# Nanobody variants against a STAS/SEC14 domain-containing protein

The target is a STAS/SEC14 domain-containing protein from Bacteriovoracales.

Target sequence: MFEVKESSANYLDVKVTGKVDKAEYRKILTELEDKLKFTDEVDLLVDMSDLDKMTFGAMWEDLKFDVKNFRVIRKFAIIGNEDDRGVLATISEPFVTDEARFFPISKVESARSWIK

Starting nanobody (VHH), numbered sequentially along the chain: QVQLQESGGGLVQAGGSLTLSCAVSGLTSSDVILGWFRQAPGKEREFVAAITWRGGGTYYTDSVKGRFTISRDNAKNTVFLQMNSLKPEDTAVYYCAAYEYDIDDETGRIRGFEYWGQGTQVTVSS

The predicted pose of the binder on its target:
Amino acid sequence: MFEVKESSANYLDVKVTGKVDKAEYRKILTELEDKLKFTDEVDLLVDMSDLDKMTFGAMWEDLKFDVKNFRVIRKFAIIGNEDDRGVLATISEPFVTDEARFFPISKVESARSWIK
Amino acid sequence: QVQLQESGGGLVQAGGSLTLSCAVSGLTSSDVILGWFRQAPGKEREFVAAITWRGGGTYYTDSVKGRFTISRDNAKNTVFLQMNSLKPEDTAVYYCAAYEYDIDDETGRIRGFEYWGQGTQVTVSS
Repeated sequence: MFEVKESSANYLDVKVTGKVDKAEYRKILTELEDKLKFTDEVDLLVDMSDLDKMTFGAMWEDLKFDVKNFRVIRKFAIIGNEDDRGVLATISEPFVTDEARFFPISKVESARSWIK
Repeated sequence: QVQLQESGGGLVQAGGSLTLSCAVSGLTSSDVILGWFRQAPGKEREFVAAITWRGGGTYYTDSVKGRFTISRDNAKNTVFLQMNSLKPEDTAVYYCAAYEYDIDDETGRIRGFEYWGQGTQVTVSS
């Protein structure tokens, strides 16, 4: 499930919890596409700390193969479990033009401070 | 230098099995994803399976779920792809790949590096 915590012209802050199907994560991609009609790049924060691993695998597969060379994220803050940080880093690779950072759950406030 | 060496490819009849191996050397980080991609003639390279170094999570493209199993031998730095119930559409050159990340403990900054093997041919006859 995606929950939009904040959305502005060039910033999107979302939390992912539990199970998420392909249709749900594509809604977030659509919101990004809508912002890109009016701005060149978007700053994105995604909290994946409560994500179900089965859903995570499905998301990774689709992002890797459905959204190629879509480099529109300027800053990408990724919040998640330490055990998953390599896979979470891989998710960011197709999208980022400037910098991606991983933050463990204990550093959520650092993520929000950095991305502003 | 990171080096990847695939082996185990060959010719097999439909319904048969093969095990691919990828020997990995030179990794300097524990934030690594090891995986298999394949490329059939005239097609783009496609994701097949991946395994994480941390936590041992596994991921598969839909067309191989239940038939292929990715695994890793930590002692030998070797990644395996067990391919069962092979079909002619599995015919391709299979590539081992490594995605190595340097993630700064203080800032969280991610720097990624991508490495590829030379490929091994798998041919499945009907």

All structures and effects on binding described here are computed, and none has been measured in an experiment.

## CDR contacts around target R85 and V87

The binder swap Y59F, in CDR2, leaves predicted affinity essentially unchanged from the starting design, which is the initial reference. Phenylalanine rests against target F56, G57 and V87 just as tyrosine does, although binder A50 loses touch with target W60. The hydroxyl therefore seems dispensable. The swap is not carried forward.

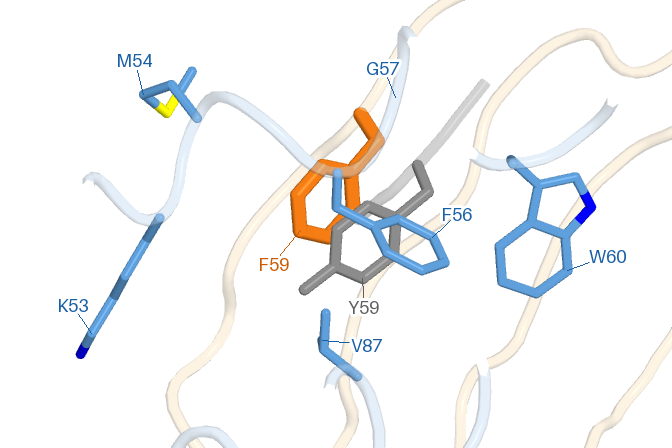
Binder Y59F beside target F56, G57 and V87, with the old side chain in gray, the new one in orange and target residues in blue. In every panel, a dashed line is a polar contact in that particular model; the discussion ignores those that don't recur across predictions.

The CDR1 mutant D31N scores level with the reference. Binder D31 forms a salt bridge with target R85, whereas the neutral asparagine has no steady partner. The pose shifts, bringing binder Y99 onto target A89 and T90 and moving binder R54 away from the like charge of target R85. These adjustments may offset the missing salt bridge. The reference stays as it is.

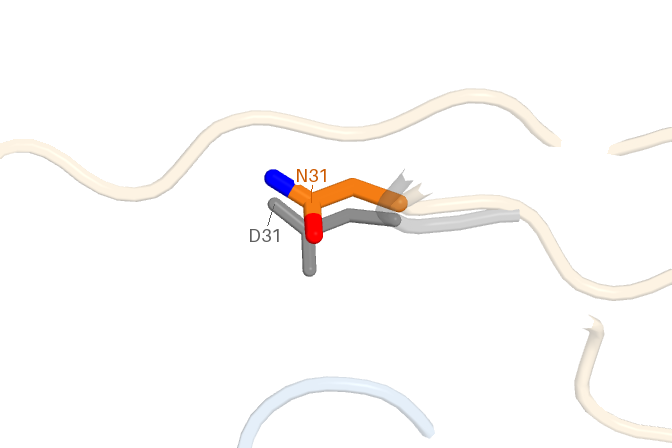
D31N, with the old binder laid onto the new pose and no target residue close enough to be drawn.

With T52Y in CDR2 and Y99F, Y101I and D102Y in CDR3, predicted affinity is much higher. Binder T52 touches only target V87, but the larger tyrosine spreads across D84, G86 and V87 and hydrogen-bonds to the G86 backbone. Binder Y99 merely grazes target K64, while F99 settles against target W60 and T90. Binder I101 keeps contact with target T90 but gives up the tyrosine's hydrogen bond to it, and binder position 102 has no steady contact in either form. The salt bridge from binder D105 to target R85 is lost. Better aromatic packing is a plausible source of the gain, though no single swap can be credited. This mutant becomes the reference.

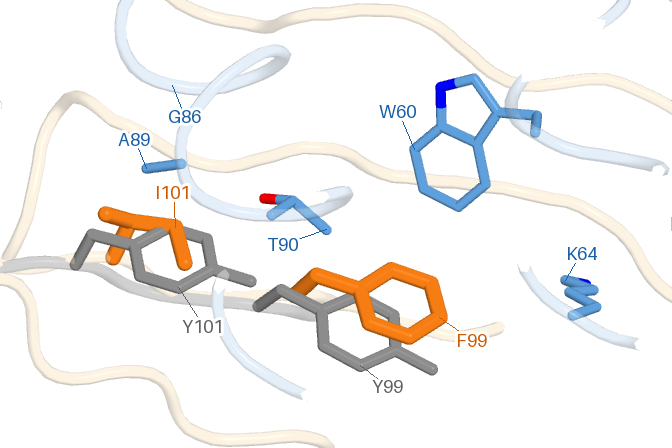
Y101I and Y99F, shown with target W60, K64, G86, A89 and T90.

Combining D31N, Y52T, I101F and I103V is predicted to destabilize the complex severely. The mutant has no reliable pose, so only the former contacts can be described. The swaps remove the charge that pairs with target R85, take the ring off target D84, G86 and V87, add bulk beside target T90, and shorten a side chain lying against target R85 and F102. Their separate effects cannot be resolved, and none is kept.

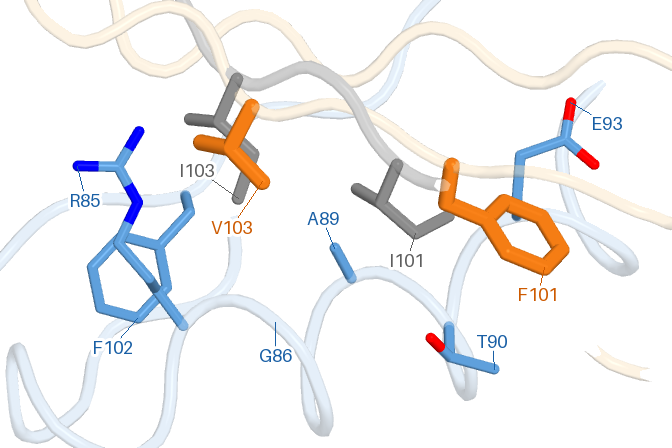
I101F and I103V, shown with target R85, G86, A89, T90 and F102.

## The helical surface around target F56 and W60

Y59I scores below the reference. Binder Y59 lies against target F56 and V87, whereas isoleucine reaches only G57. Binder Y52 also loses its contact with target D84 and its hydrogen bond to the G86 backbone. A branched aliphatic side chain apparently cannot span the surface that the flat ring covers, and Y59 is retained.

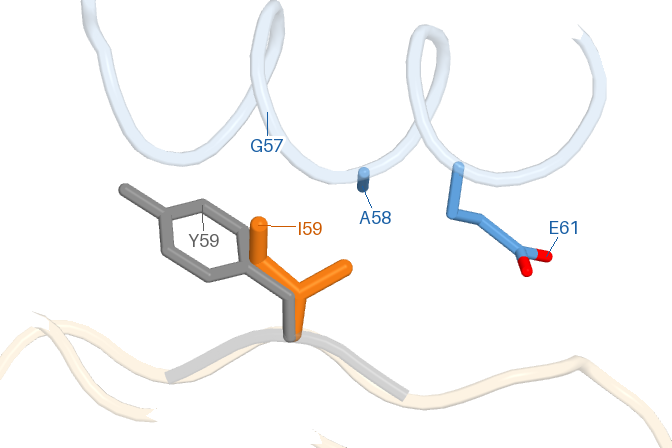
Y59I near target G57, A58 and E61, with the old binder laid onto the new pose.

Predicted affinity is lower with the CDR1 swap I33R. Binder I33 sits against target W60, V87 and T90. Arginine keeps T90 and forms a salt bridge with target E61, but leaves W60 and V87. The pose shifts, and binder Y52 again loses its backbone hydrogen bond. The new charge pair seems a poor exchange for nonpolar packing, so I33 stays.

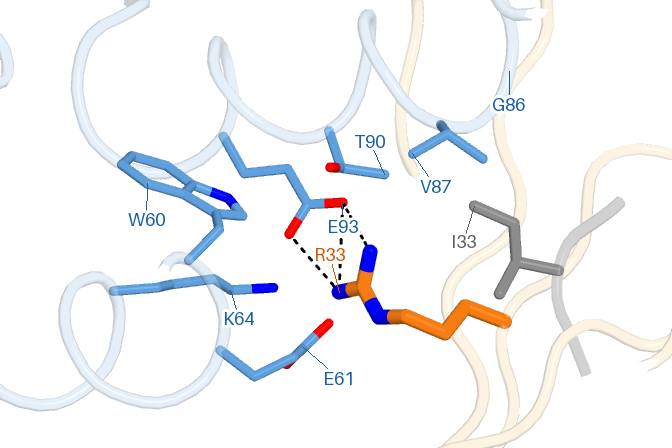
I33R, shown with target W60, E61, V87 and T90.

The mutant Y59L scores far below the reference. Leucine touches target F56, G57 and W60 but, like isoleucine, does not reach V87. Binder I33 also parts from target V87, and binder Y52 from target D84, while the salt bridge between binder D105 and target R85 returns. Hydrophobicity alone appears insufficient at this position, although the contacts do not explain why leucine fares worse than isoleucine. The swap is discarded.

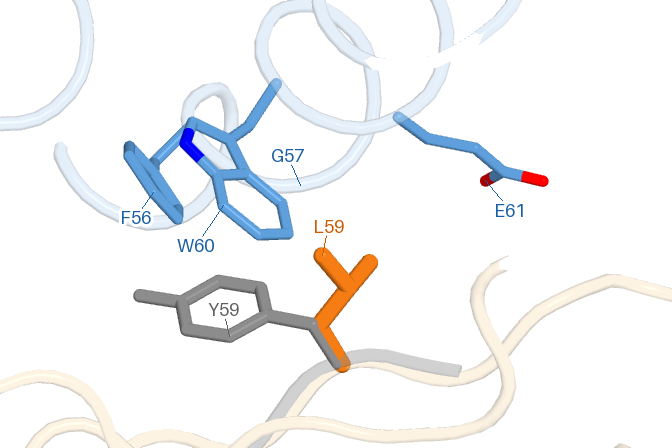
Y59L near target F56, G57, W60 and E61, with the old binder laid onto the new pose.

## CDR3 and its neighbors at the target's strands and helices

Together, R54Y, F99H, I103W and G108Q are predicted to destabilize the complex strongly, and the mutant cannot be placed with confidence. In the reference, binder R54 hydrogen-bonds to the backbone of target E82, F99 rests on target W60 and T90, and I103 meets target R85 and F102. Binder G108 makes a backbone-to-backbone hydrogen bond with target F102. Added bulk near that strand or added polarity beside W60 could be responsible, but neither is isolated. The reference stands.

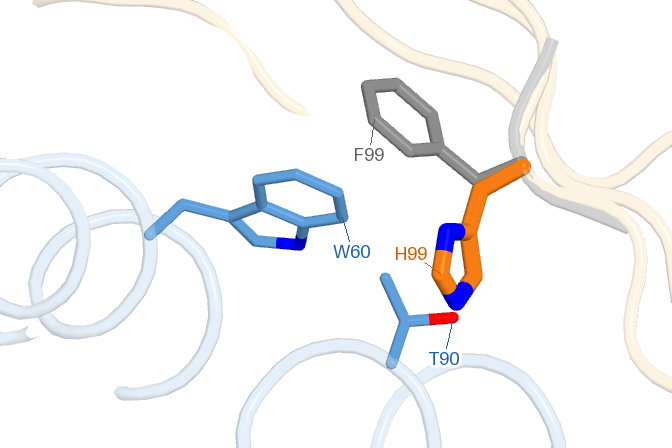
F99H beside target W60 and T90, with the mutant laid onto the earlier design's pose.

The CDR3 swap R109H lowers predicted affinity. Binder R109 lies along target E99 and forms a salt bridge with it. Histidine, shorter and mostly neutral, instead hydrogen-bonds to the backbone of target D98. A long, positive side chain probably suits this acidic site better, and the arginine is kept.

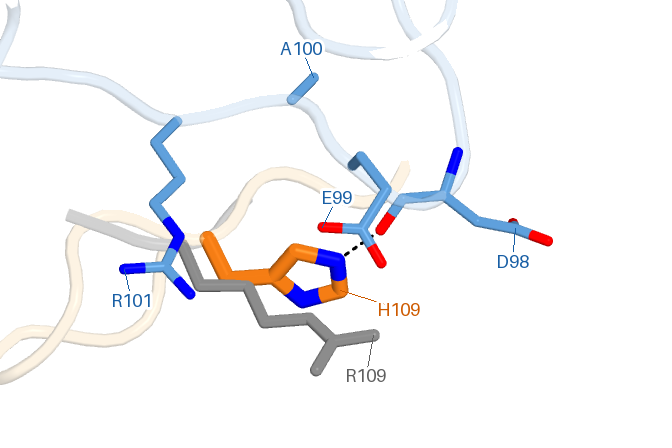
R109H, shown with target D98, E99, A100 and R101.

F99I, also in CDR3, scores below the reference. Binder F99 contacts both target W60 and T90, while isoleucine retains only W60. The loss occurs even though binder D105 regains its salt bridge with target R85. This suggests that the broad ring fills the space between the two target residues better, and F99 remains.

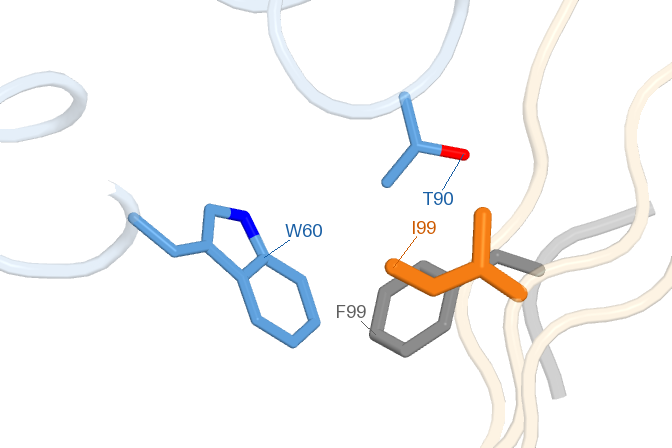
F99I, shown with target W60 and T90.

Predicted affinity is much lower for the mutant carrying R54Y, Y59E, I101F and D105N, which yields no dependable pose. It replaces the arginine that bonds to the target E82 backbone, puts a carboxylate where a ring meets target F56 and V87, and enlarges the side chain facing target T90. Binder D105 has only marginal contact with target R85 and K107 beforehand. Losing the ring at binder position 59 may contribute, as the single swaps there suggest. The set is not adopted.

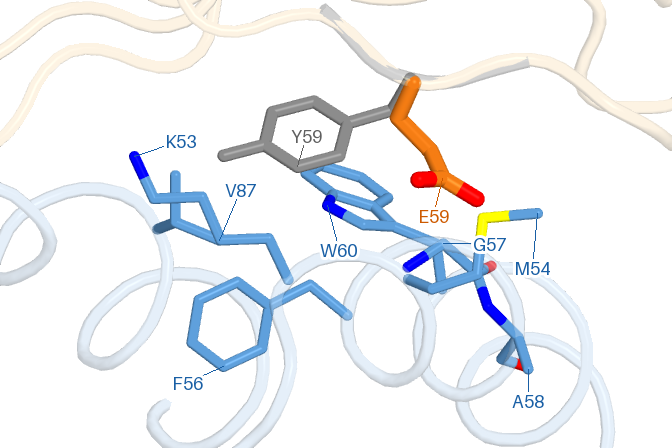
Y59E near target F56, G57, W60 and V87, with the mutant laid onto the earlier design's pose.

The combination of R54Q, Y59E, F99Y and R109Y is predicted to destabilize the complex. In a shifted pose, binder Q54 has no steady contact, and binder E59 touches target F56 and hydrogen-bonds to the G57 backbone but misses V87. Binder Y99 moves to target E93, away from W60 and T90. Binder Y109 lies against target E99 and R101, with a hydrogen bond to E99 in place of the salt bridge. The new polar contacts apparently do not repay what is lost, and the reference is unchanged.

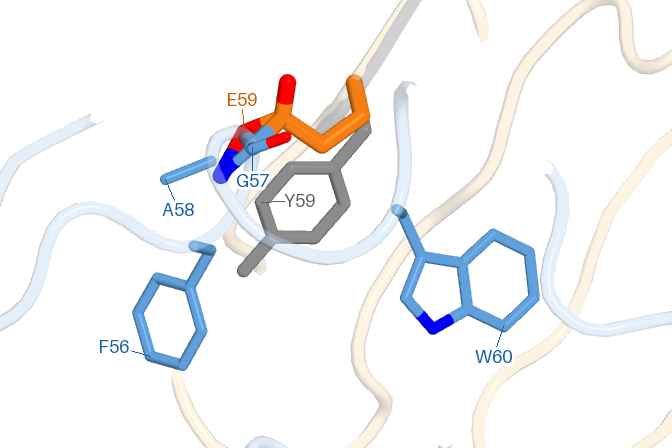
Y59E near target F56, G57, A58 and W60, with the old binder laid onto the new pose.

## CDR1 and CDR2 around the target's acidic loop

The CDR2 swap G55N is predicted to stabilize the complex. Binder G55 only brushes target D83. Asparagine hydrogen-bonds to the D83 backbone and to target D84, with no contact lost elsewhere. A neutral amide likely suits this loop because it can donate hydrogen bonds without bringing more negative charge. The mutant becomes the reference.

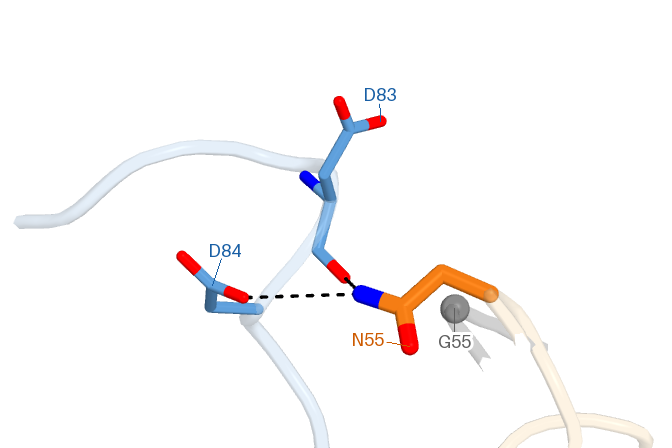
G55N, shown with target D83 and D84.

With Y59R, predicted affinity is far lower. Binder Y59 covers target F56, G57 and V87 in this reference, but arginine retains only G57. The salt bridge between binder E114 and target K64 also disappears, while the one between binder D105 and target R85 returns. A flexible, charged side chain seems ill suited to this nonpolar patch, and Y59 stays.

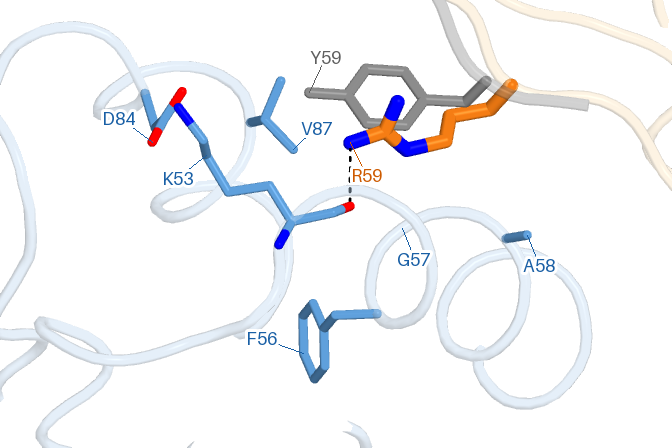
Y59R, shown with target F56, G57, D84 and V87.

The mutant with D31N, Y52T, F99E and I103V scores far below the reference and has no trustworthy pose. It gives up the charge facing target R85 and the ring covering target D84, G86 and V87. It also replaces the phenylalanine against target W60 and K64 with an acid, and trims the side chain against target R85 and F102. Any of these could matter, and none is carried forward.

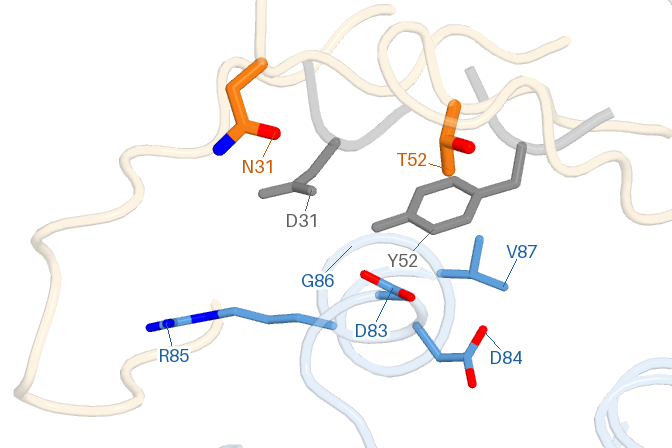
Y52T and D31N, shown with target D83, D84, R85, G86 and V87.

D31N alone, made on the current reference, sharply lowers predicted affinity and leaves the pose uncertain. Asparagine cannot maintain the salt bridge from binder D31 to target R85. The same swap is neutral in the starting design, so its cost depends on the surrounding sequence. Possibly the remodeled interface relies more on this pair, or cannot make the same compensating shift. D31 is retained.

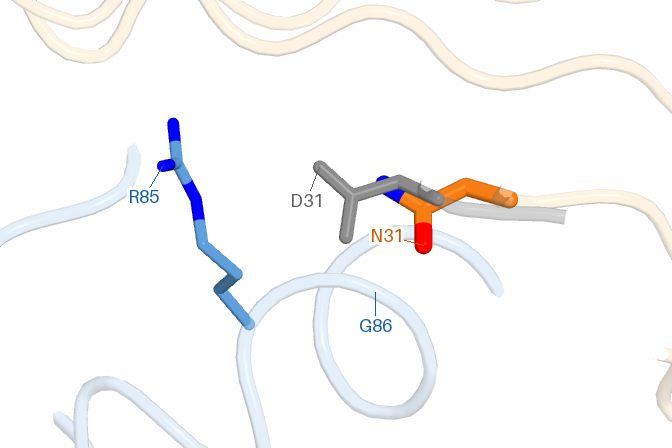
D31N, shown with target R85 and G86.

The CDR2 mutant W53L scores above the reference. Neither tryptophan nor leucine makes steady contact with the target, and the only other change is that binder I33 loses touch with target T90. The contacts do not explain the gain. The swap is carried forward.

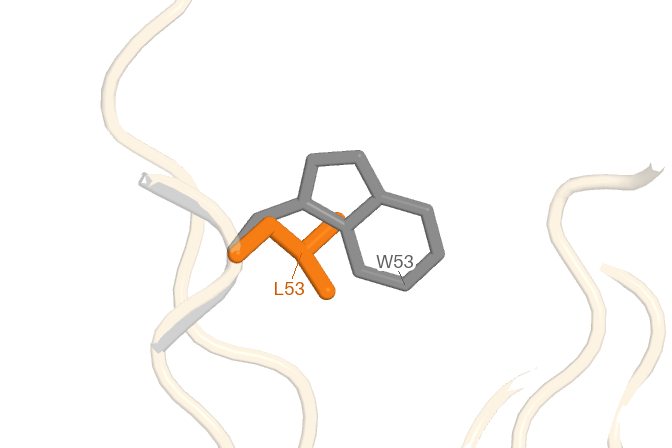
W53L, with no target residue close enough to be drawn.

## The interface as a whole

The best design carries T52Y, W53L, G55N, Y99F, Y101I and D102Y. It scores far above the starting design, and its interface is predicted with moderate confidence.

Final sequence: QVQLQESGGGLVQAGGSLTLSCAVSGLTSSDVILGWFRQAPGKEREFVAAIYLRNGGTYYTDSVKGRFTISRDNAKNTVFLQMNSLKPEDTAVYYCAAFEIYIDDETGRIRGFEYWGQGTQVTVSS

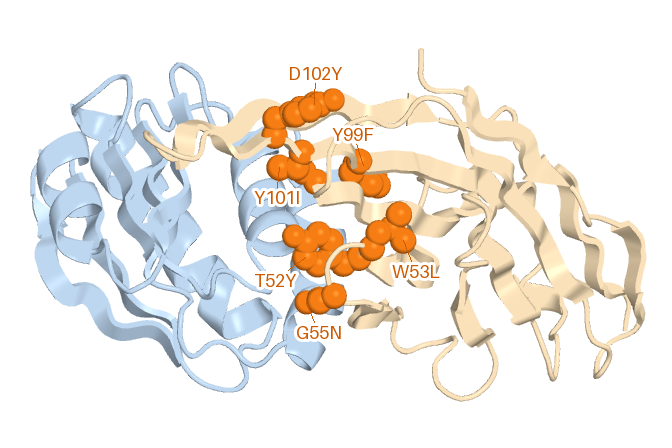
The whole final complex, with the target in pale blue, the binder in pale orange and side chains that differ from the start as orange spheres.

On the target's helices, the predictions favor nonpolar packing against F56, W60 and V87. Binder position 59 does best with an aromatic ring, either tyrosine or phenylalanine. Phenylalanine is preferred to isoleucine at binder position 99, and isoleucine to arginine at 33. Binder Y52 covers target D84, G86 and V87, although its benefit is seen only in combination.

Around that core, the predictions favor an acid at binder position 31 for target R85, an amide at 55 for target D83 and D84, and arginine at 109 beside target E99. Leucine outperforms tryptophan at binder position 53 for reasons that remain unclear. Binder G108 and I110 pair through their backbones with target F102 and A100, a feature not tested on its own.

The predictions argue against aliphatic or charged replacements for the ring at binder position 59, against removing the charge at 31 from the improved interface, and against trading nonpolar packing for an extra salt bridge.